How do you get a small helical protein to cover a hydrophobic patch and satisfy the carboxylates right beside it? That is the problem posed by this site on a Schlafen AlbA-2 domain-containing protein from Pseudomonadota, and the candidate is an 82-residue minibinder. Every structure and outcome here is a computational prediction, with no binding measured.

Target sequence: MSLIYAAIGGAIGLGFGVYHVRLVHERSRVRFLERELNEELPLLIARGESEQLEFKSSFRWDRRQEKVNRSLQQVIVKTLAGFLNQEGGTLLIGVEDDGSIAGIEADMQTLKPANQDGFERLLMDTAKEGLGGHACALIHCRFHKLEEKIVCRVIVEKSLEPIYFSEGSVARFMLRAGNSTRELDVREAQAYLQHRGKVSI

Starting binder: SAEERRRSVREAERDIREMKEELARRAPSLSPRPKARLIWHIAVAENILAKRDDGGLSPENQRKARRTYAYFMKLLREAEQQ

This is the structural model for those sequences.
């Protein structure tokens, strides 16, 4: 009898200890990642574009035409799809291809409210429309001030499920390859997904 | 000015060498954030130089190069005053 009660008490204590350690670990990881990303933004930009890093000078404001251009928004959503279908990655909005800061202020002035909340809402709504609601859970926005301008860091996790870019009735499979995002046709997409989804024994 | 554009390439190359030398001299005494920003401006300057063609740097890229150098030196000066 006493050995049974001691075993039950030990199991309960061990279970509570494991739960507590996991909770503390998860919060520490979140705080660490946030601090690490914020501390690294200039170095991240200095590394340049890659398979997991893309720069866009704007979200929707066409600086050459001085108007809103929805094609820019579609390019961004396709880029997000490419990261989701690959190994994840980071999109920096407000950064030029040479690494200088354009800022998102011109984009924000086209929005209501004309601020970071308005920017994030439209970005996430556009992603939801093009990629579906489940994809939005894998997309995280962070805002940074650099050179007196605001940059949006969009962190994109890898998706275990295929993410299709939808425009009207057409679904397209986008994939990050090198420094660019390309569309795969049906055969290419199926071949890629089979390799990625193979059960390891 | 084709000659001005070609001179702009030599000027940008000289400025990048100077920035790298200054960073190397100061790096041991710099805290991580000022140092990261200096590294970043050097990378921007190198990317601008890489856009040169046979005629040199475009007027836009000449302005960006000069601005990048000025910001680097401003940050370096601010780091010295601490």
């Amino acid at each position: 009898m006493s050995l049974i009660y001691a075993a039950i008490g030990g199991a309960i204590g061990l279970g509570f200890g494991v739960y507590h350690v996991r909770l503390v670990h998860e919060r520490s990881r979140v705080r660490f990642l946030e601090r690490e990303l914020n501390e690294e933004l200039p170095l991240l930009i200095a590394r340049g574009e890659s398979e997991q890093l893309e720069f866009k000078s704007s979200f929707r404001w066409d600086r050459r035409q001085e108007k809103v251009n929805r094609s820019l928004q579609q390019v961004i959503v396709k880029t997000l799809a490419g990261f989701l279908n690959q190994e994840g990655g980071t999109l920096l909005i407000g950064v030029e291809d040479d690494g200088s800061i354009a800022g998102i202020e011109a984009d924000m002035q086209t929005l209501k409210p004309a601020n970071q909340d308005g920017f994030e809402r439209l970005l996430m709504d556009t992603a939801k429309e093009g990629l579906g609601g489940h994809a939005c859970a894998l997309i995280h926005c962070r805002f940074h001030k650099l050179e007196e301008k605001i940059v949006c860091r969009v962190i994109v996790e890898k998706s275990l499920e295929p993410i299709y870019f939808s425009e009207g009735s057409v679904a397209r499979f986008m994939l990050r390859a090198g420094n660019s995002t390309r569309e795969l046709d049906v055969r290419e997409a199926q071949a890629y997904l089979q390799h990625r989804g193979k059960v390891s024994i | 000015s084709a000659e001005e554009r070609r001179r702009s390439v030599r000027e940008a190359e000289r400025d990048i060498r100077e920035m790298k030398e200054e960073l190397a001299r100061r790096a041991p005494s710099l805290s991580p954030r000022p140092k990261a920003r200096l590294i970043w401006h050097i990378a921007v300057a190198e990317n601008i130089l890489a856009k040169r063609d046979d005629g040199g740097l475009s007027p836009e890229n000449q302005r960006k190069a000069r601005r990048t150098y000025a910001y680097f030196m401003k940050l370096l000066r601010e780091a010295e005053q601490q």

The target offers a nonpolar helical face (P42, L43, I45, A46), an acidic loop (E96, D97 and D98, continuing through G99, S100 and I101), and another acid, E147, next to L146. The binder lays helix 2 across the site, with helix 3 alongside. Each variant is compared with its parent, the best design up to that point.

## Variant 1: N47D and I48Q

Applied to the starting binder, N47D and I48Q are predicted to be very detrimental to binding. Both original side chains rest against target D98, and N47 hydrogen bonds to its backbone. The variant has no reliable placement. Adding a carboxylate beside an acidic loop is a plausible cause, but the substitutions cannot be separated.

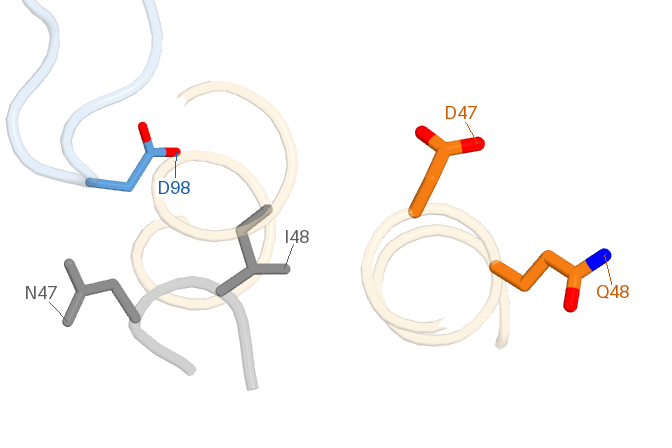
N47D and I48Q laid onto the parent's pose near target D98, with old side chains gray, new ones orange and target residues blue. The close-ups each come from a single predicted structure, whose polar contacts are dashed; some don't hold up in repeat predictions, and the text doesn't count them.

## Variant 2: K64R

K64R, placed in the parent, shifts predicted binding sharply for the worse. On helix 3, K64 forms salt bridges with target E96 and D98, whereas the arginine variant cannot be docked with confidence. The charge is unchanged, so the shape of the charged group probably matters.

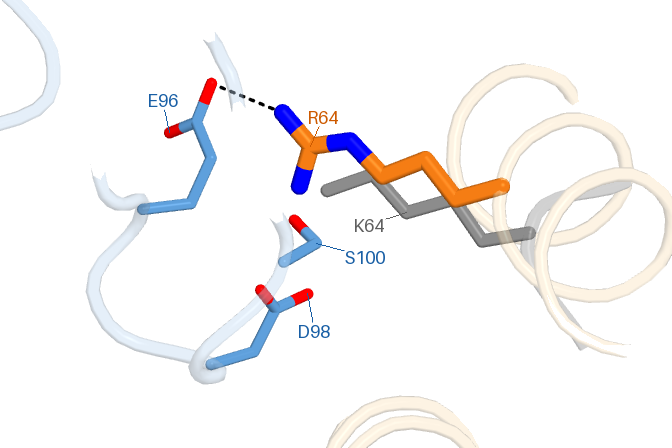
K64R beside target E96, D98 and S100.

## Variant 3: N47Y

With N47Y, modelled binding weakens greatly. The small amide that bonded to the backbone of target D98 is gone, and no convincing complex emerges. A rigid aromatic ring may be a poor match for this polar edge.

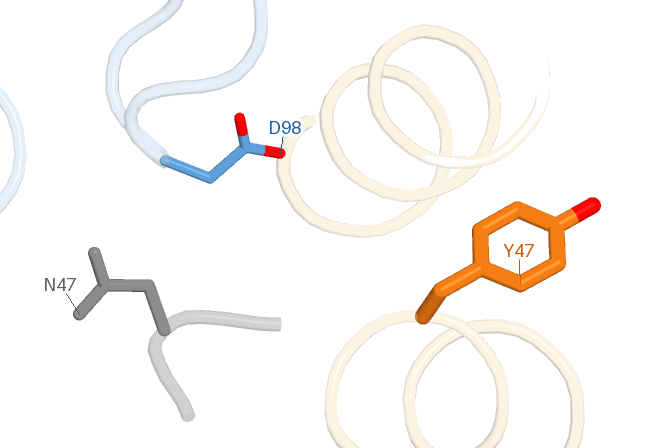
N47Y overlaid on the parent's pose at target D98.

## Variant 4: K64Y

K64Y is expected to leave the design a weaker binder. Tyrosine cannot replace the salt bridges to target E96 and D98, and the binding mode becomes uncertain. The contacts do not explain why this costs less than arginine.

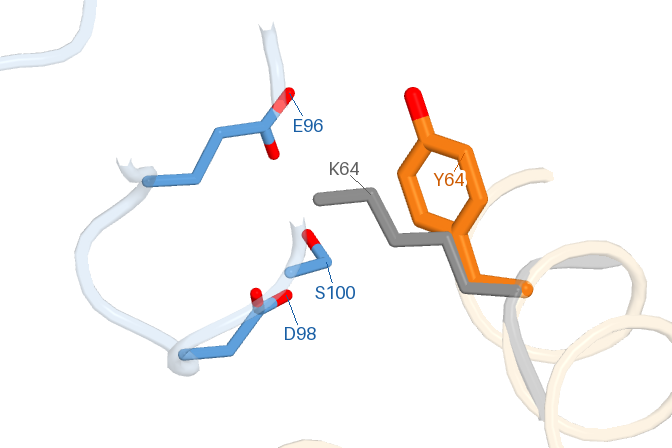
K64Y overlaid on the parent's pose near target E96, D98 and S100.

## Variant 5: R33H and N47Y

The binder bearing R33H and N47Y falls far behind the parent in the predictions. Binder R33 has no persistent target contact, N47 engages target D98, and the variant finds no dependable pose. N47Y alone already carries a large penalty, so this says little about histidine beyond its failure to rescue it.

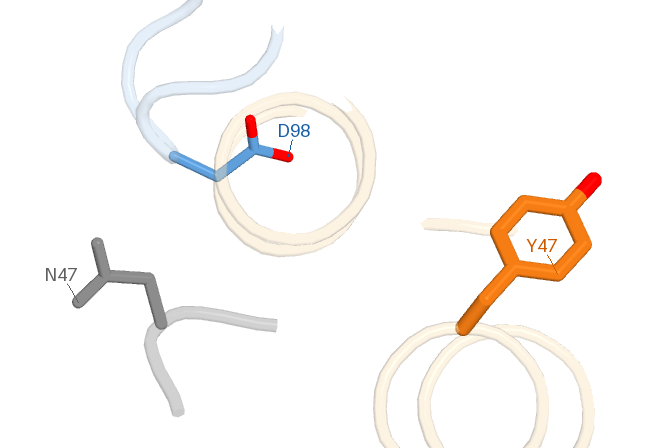
N47Y from this pair, superimposed on the parent's pose by target D98.

## Variant 6: I48R and K64R

Together, I48R and K64R are predicted to be highly damaging. They replace side chains that pack against target D98 and pair with E96 and D98, respectively, and leave the complex poorly defined. K64R could account for the loss by itself, and extra positive charge near the acidic loop does not make up for it.

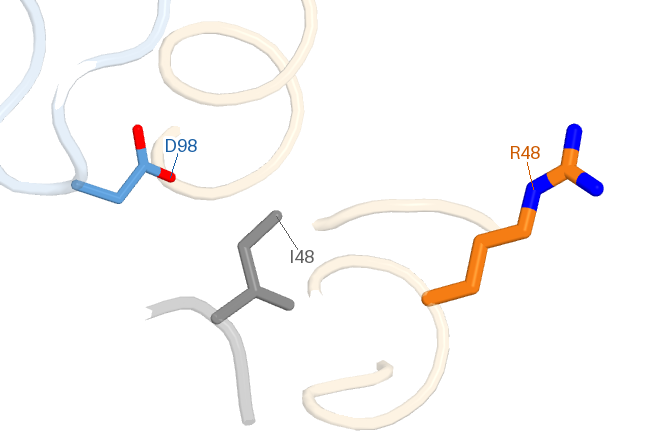
I48R superimposed on the parent's pose by target D98.

## Variant 7: R33A

Introducing R33A shifts computed binding favorably. Neither arginine nor alanine keeps a steady hold on the target from this helix 2 position, so contacts offer no explanation. Alanine's high helix propensity is one possibility. R33A is carried forward in the new parent.

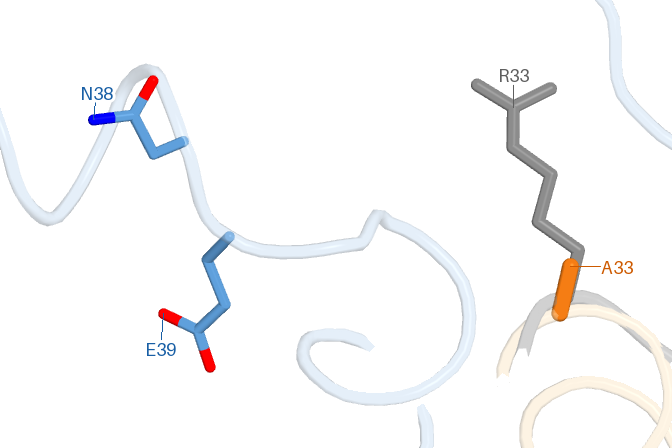
R33A with target N38 and E39.

## Variant 8: K64E and Y71M

With K64E and Y71M, predicted binding drops steeply. In the parent, K64 pairs with target E96 and D98, while Y71, also on helix 3, lies against target E147. The variant has no trustworthy pose. Repulsion from the acidic loop is a natural suspect, though losing the ring may contribute.

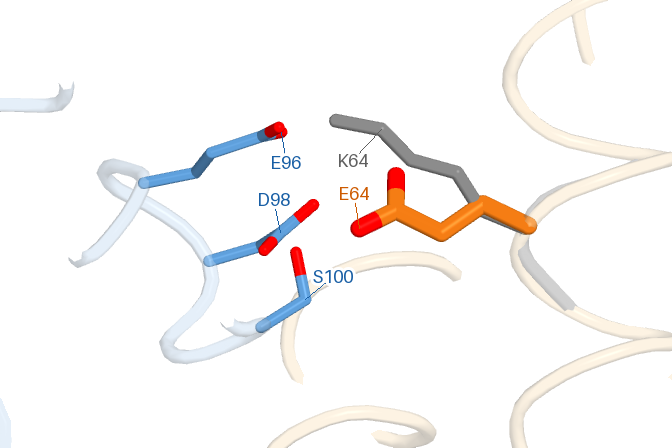
K64E laid onto the parent's pose beside target E96, D98 and S100.

## Variant 9: I39M

I39M makes for a much weaker binder in the model. I39, on helix 2, sits against target L43, and with methionine the binder is no longer placed reliably. Both are hydrophobic, which suggests that isoleucine's compact, branched shape is what suits this spot.

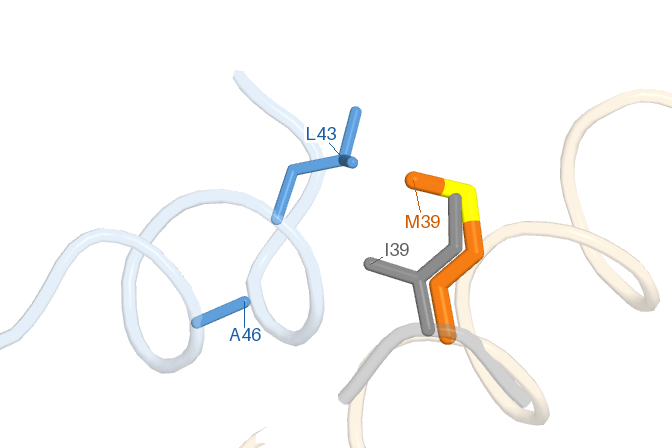
I39M next to target L43 and A46.

## Variant 10: L75V

The binder bearing L75V is predicted to outperform the parent by a wide margin. Leucine at this helix 3 position makes no lasting target contact, and valine only grazes E147. However, binder H41 now packs against that same target glutamate, so the smaller side chain may act indirectly, by changing how the helices settle. The parent now carries R33A and L75V.

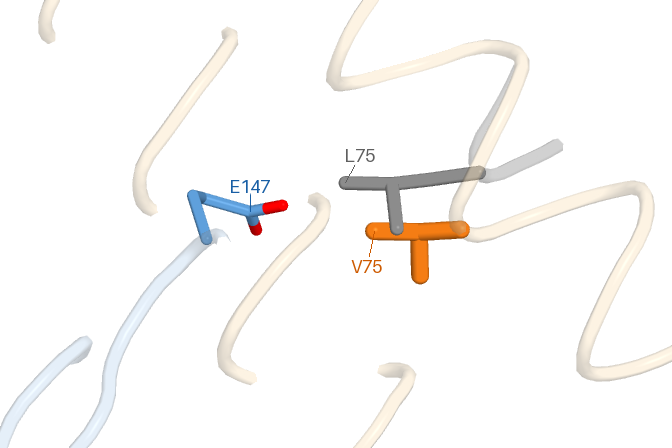
L75V near target E147.

## Variant 11: H41N

Applied to this parent, H41N is predicted to be strongly detrimental. H41, on helix 2, both packs against and hydrogen bonds to target E147. Asparagine keeps no consistent contact, and the binder adopts a different pose. The shorter side chain may be unable to reach the glutamate, with nothing else in this variant to compensate.

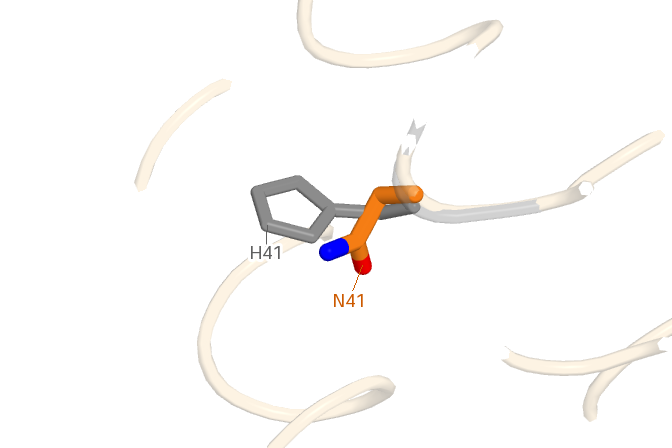
H41N with the parent laid onto the new pose, and no target residue near enough to draw.

## Variant 12: W40R

Putting W40R into the parent moves modelled binding far in the unfavorable direction. Binder W40 nestles among target P42, I45, I101, L146 and E147 and hydrogen bonds to the backbone of G99. The arginine variant yields no credible complex. Arginine can donate hydrogen bonds too, but presumably cannot stand in for the indole's broad nonpolar surface.

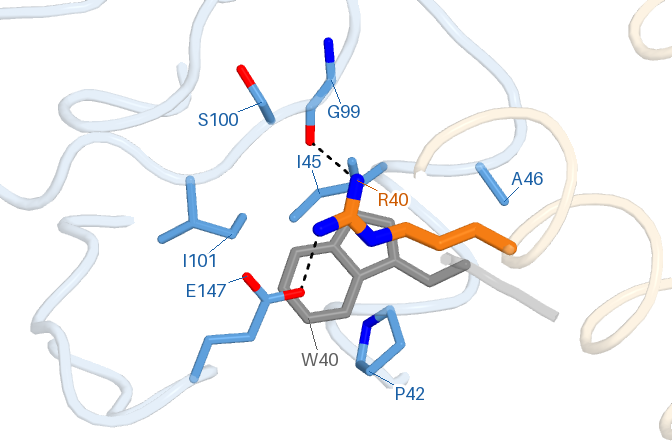
W40R among target P42, I45, A46, G99, S100, I101 and E147.

## Variant 13: K51Y

With K51Y, binding is expected to weaken severely. In this parent, K51 reaches from helix 2 to form a salt bridge with target D97. Tyrosine removes that charge, and the binder's placement becomes doubtful, consistent with the acidic loop needing a cation here.

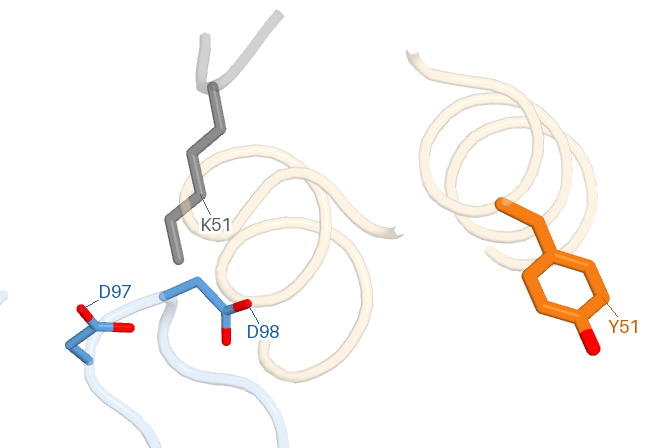
K51Y overlaid on the parent's pose at target D97 and D98.

## Variant 14: V44Y

V44Y leaves a far weaker predicted binder. V44 fits against target G99 and S100, where the lack of a glycine side chain allows a close approach by helix 2. The variant has no well-defined pose, probably because there is too little room for a ring.

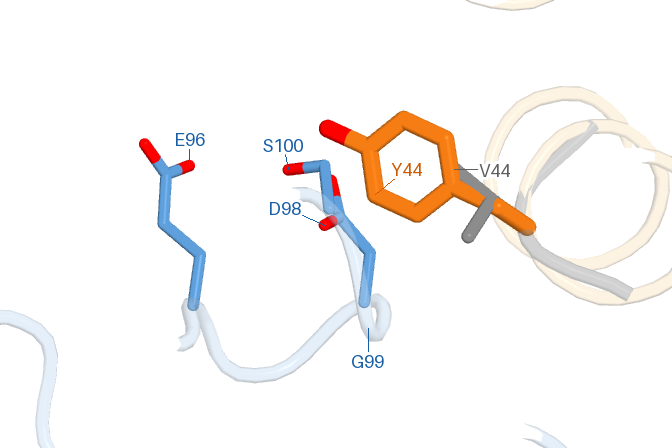
V44Y overlaid on the parent's pose against target E96, D98, G99 and S100.

## Variant 15: R37K and N47L

The binder carrying R37K and N47L badly underperforms the parent in the calculation. R37 rests on target P42 and pairs with E147, while N47 bonds to the backbone of target D98. Lysine has less reach than arginine, and leucine's side chain cannot hydrogen bond. With no reliable pose to inspect, either or both could be responsible.

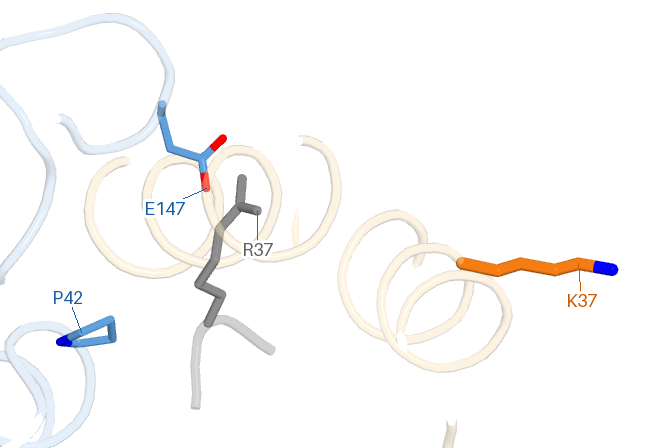
R37K laid onto the parent's pose near target P42 and E147.

## Variant 16: H41L and N47R

In combination, H41L and N47R are predicted to benefit binding. Binder R47 still lies against target D98, but its hydrogen bonds go to the backbone of target I45 and A46 instead. Binder L41 gives up histidine's contacts with target E147, and binder R37 loses its salt bridge to that residue.

Arginine is well suited to reaching backbone carbonyls near the end of a helix, which may outweigh those losses, but neither substitution is tested alone. Both join R33A and L75V in the parent.

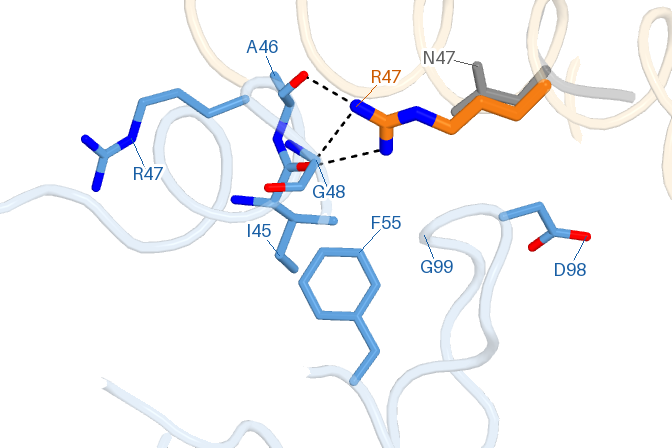
Binder N47R with the target's I45, A46, R47, G48, F55, D98 and G99.

## Variant 17: R37L

R37L, placed in this parent, shifts computed binding heavily for the worse. Binder R37 no longer pairs with target E147 but still covers P42, and with leucine the complex cannot be modelled confidently. Since that salt bridge is already absent, the penalty may reflect arginine's length or its general attraction to an acidic surface.

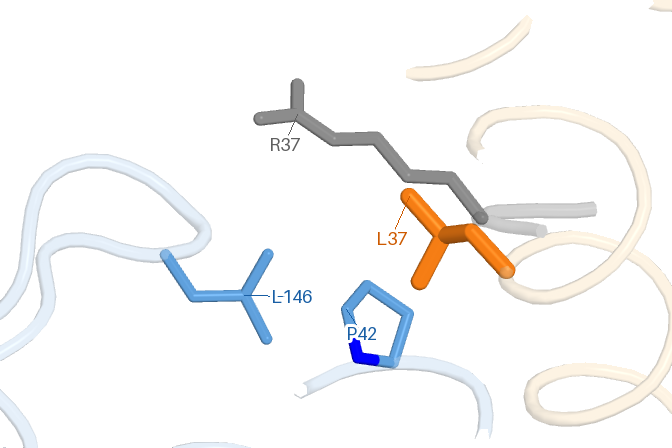
R37L superimposed on the parent's pose by target P42 and L146.

## Variant 18: Y71R

With Y71R, predicted binding holds about steady. Arginine preserves tyrosine's packing against target E147 and adds a salt bridge to it. The cost of desolvating the charges may cancel what the pair gains. The parent keeps Y71.

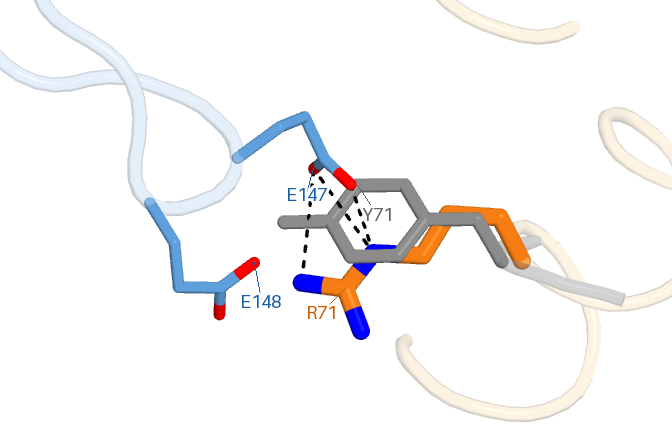
Y71R beside target E147 and E148.

## What the target wants

The best design overall is variant 16, which carries R33A, H41L, N47R and L75V. It has a confidently modelled interface and is predicted to bind far better than the starting binder.

Final binder: SAEERRRSVREAERDIREMKEELARRAPSLSPAPKARLIWLIAVAERILAKRDDGGLSPENQRKARRTYAYFMKVLREAEQQ

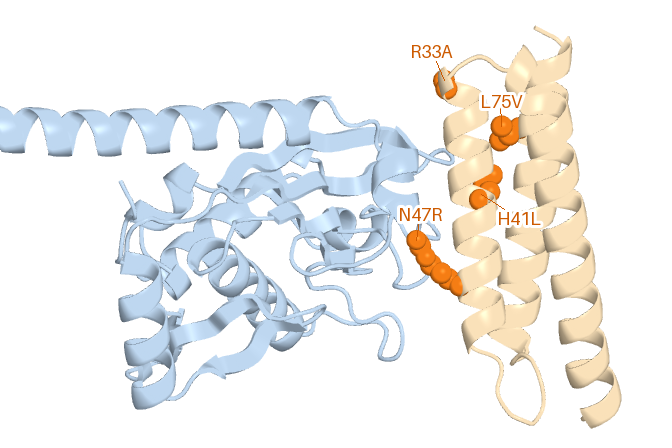
The final complex, with the target pale blue, the binder pale orange, and the side chains changed by R33A, H41L, N47R and L75V as orange spheres.

The predictions favor a closely fitted nonpolar face on binder helix 2. At its center is W40, which combines broad packing with a hydrogen bond to the backbone of target G99. Around it, branched I39 meets target L43, small V44 meets G99 and S100, and long R37 covers P42. Binder A36 and A43 also touch the target helix, though no alternatives are tested there.

At the target's acidic loop, the preference is for lysines at binder positions 51 and 64, with I48 packed against target D98. Arginine at binder position 47, bonding to the target helix's backbone, is favored together with leucine at 41. At the margins, the smaller A33 and V75 help despite little or no direct contact, and position 71 accepts tyrosine or arginine about equally.

The predictions argue against tyrosine at binder positions 44, 47, 51 and 64, arginine at 40, asparagine at 41 and leucine at 37. New acids facing the acidic loop also look unfavorable, although they appear only in paired substitutions. Be wary even of conservative swaps: I39M keeps the hydrophobicity and K64R keeps the charge, yet both sharply reduce predicted binding, so this site appears to select for shape as well as chemistry.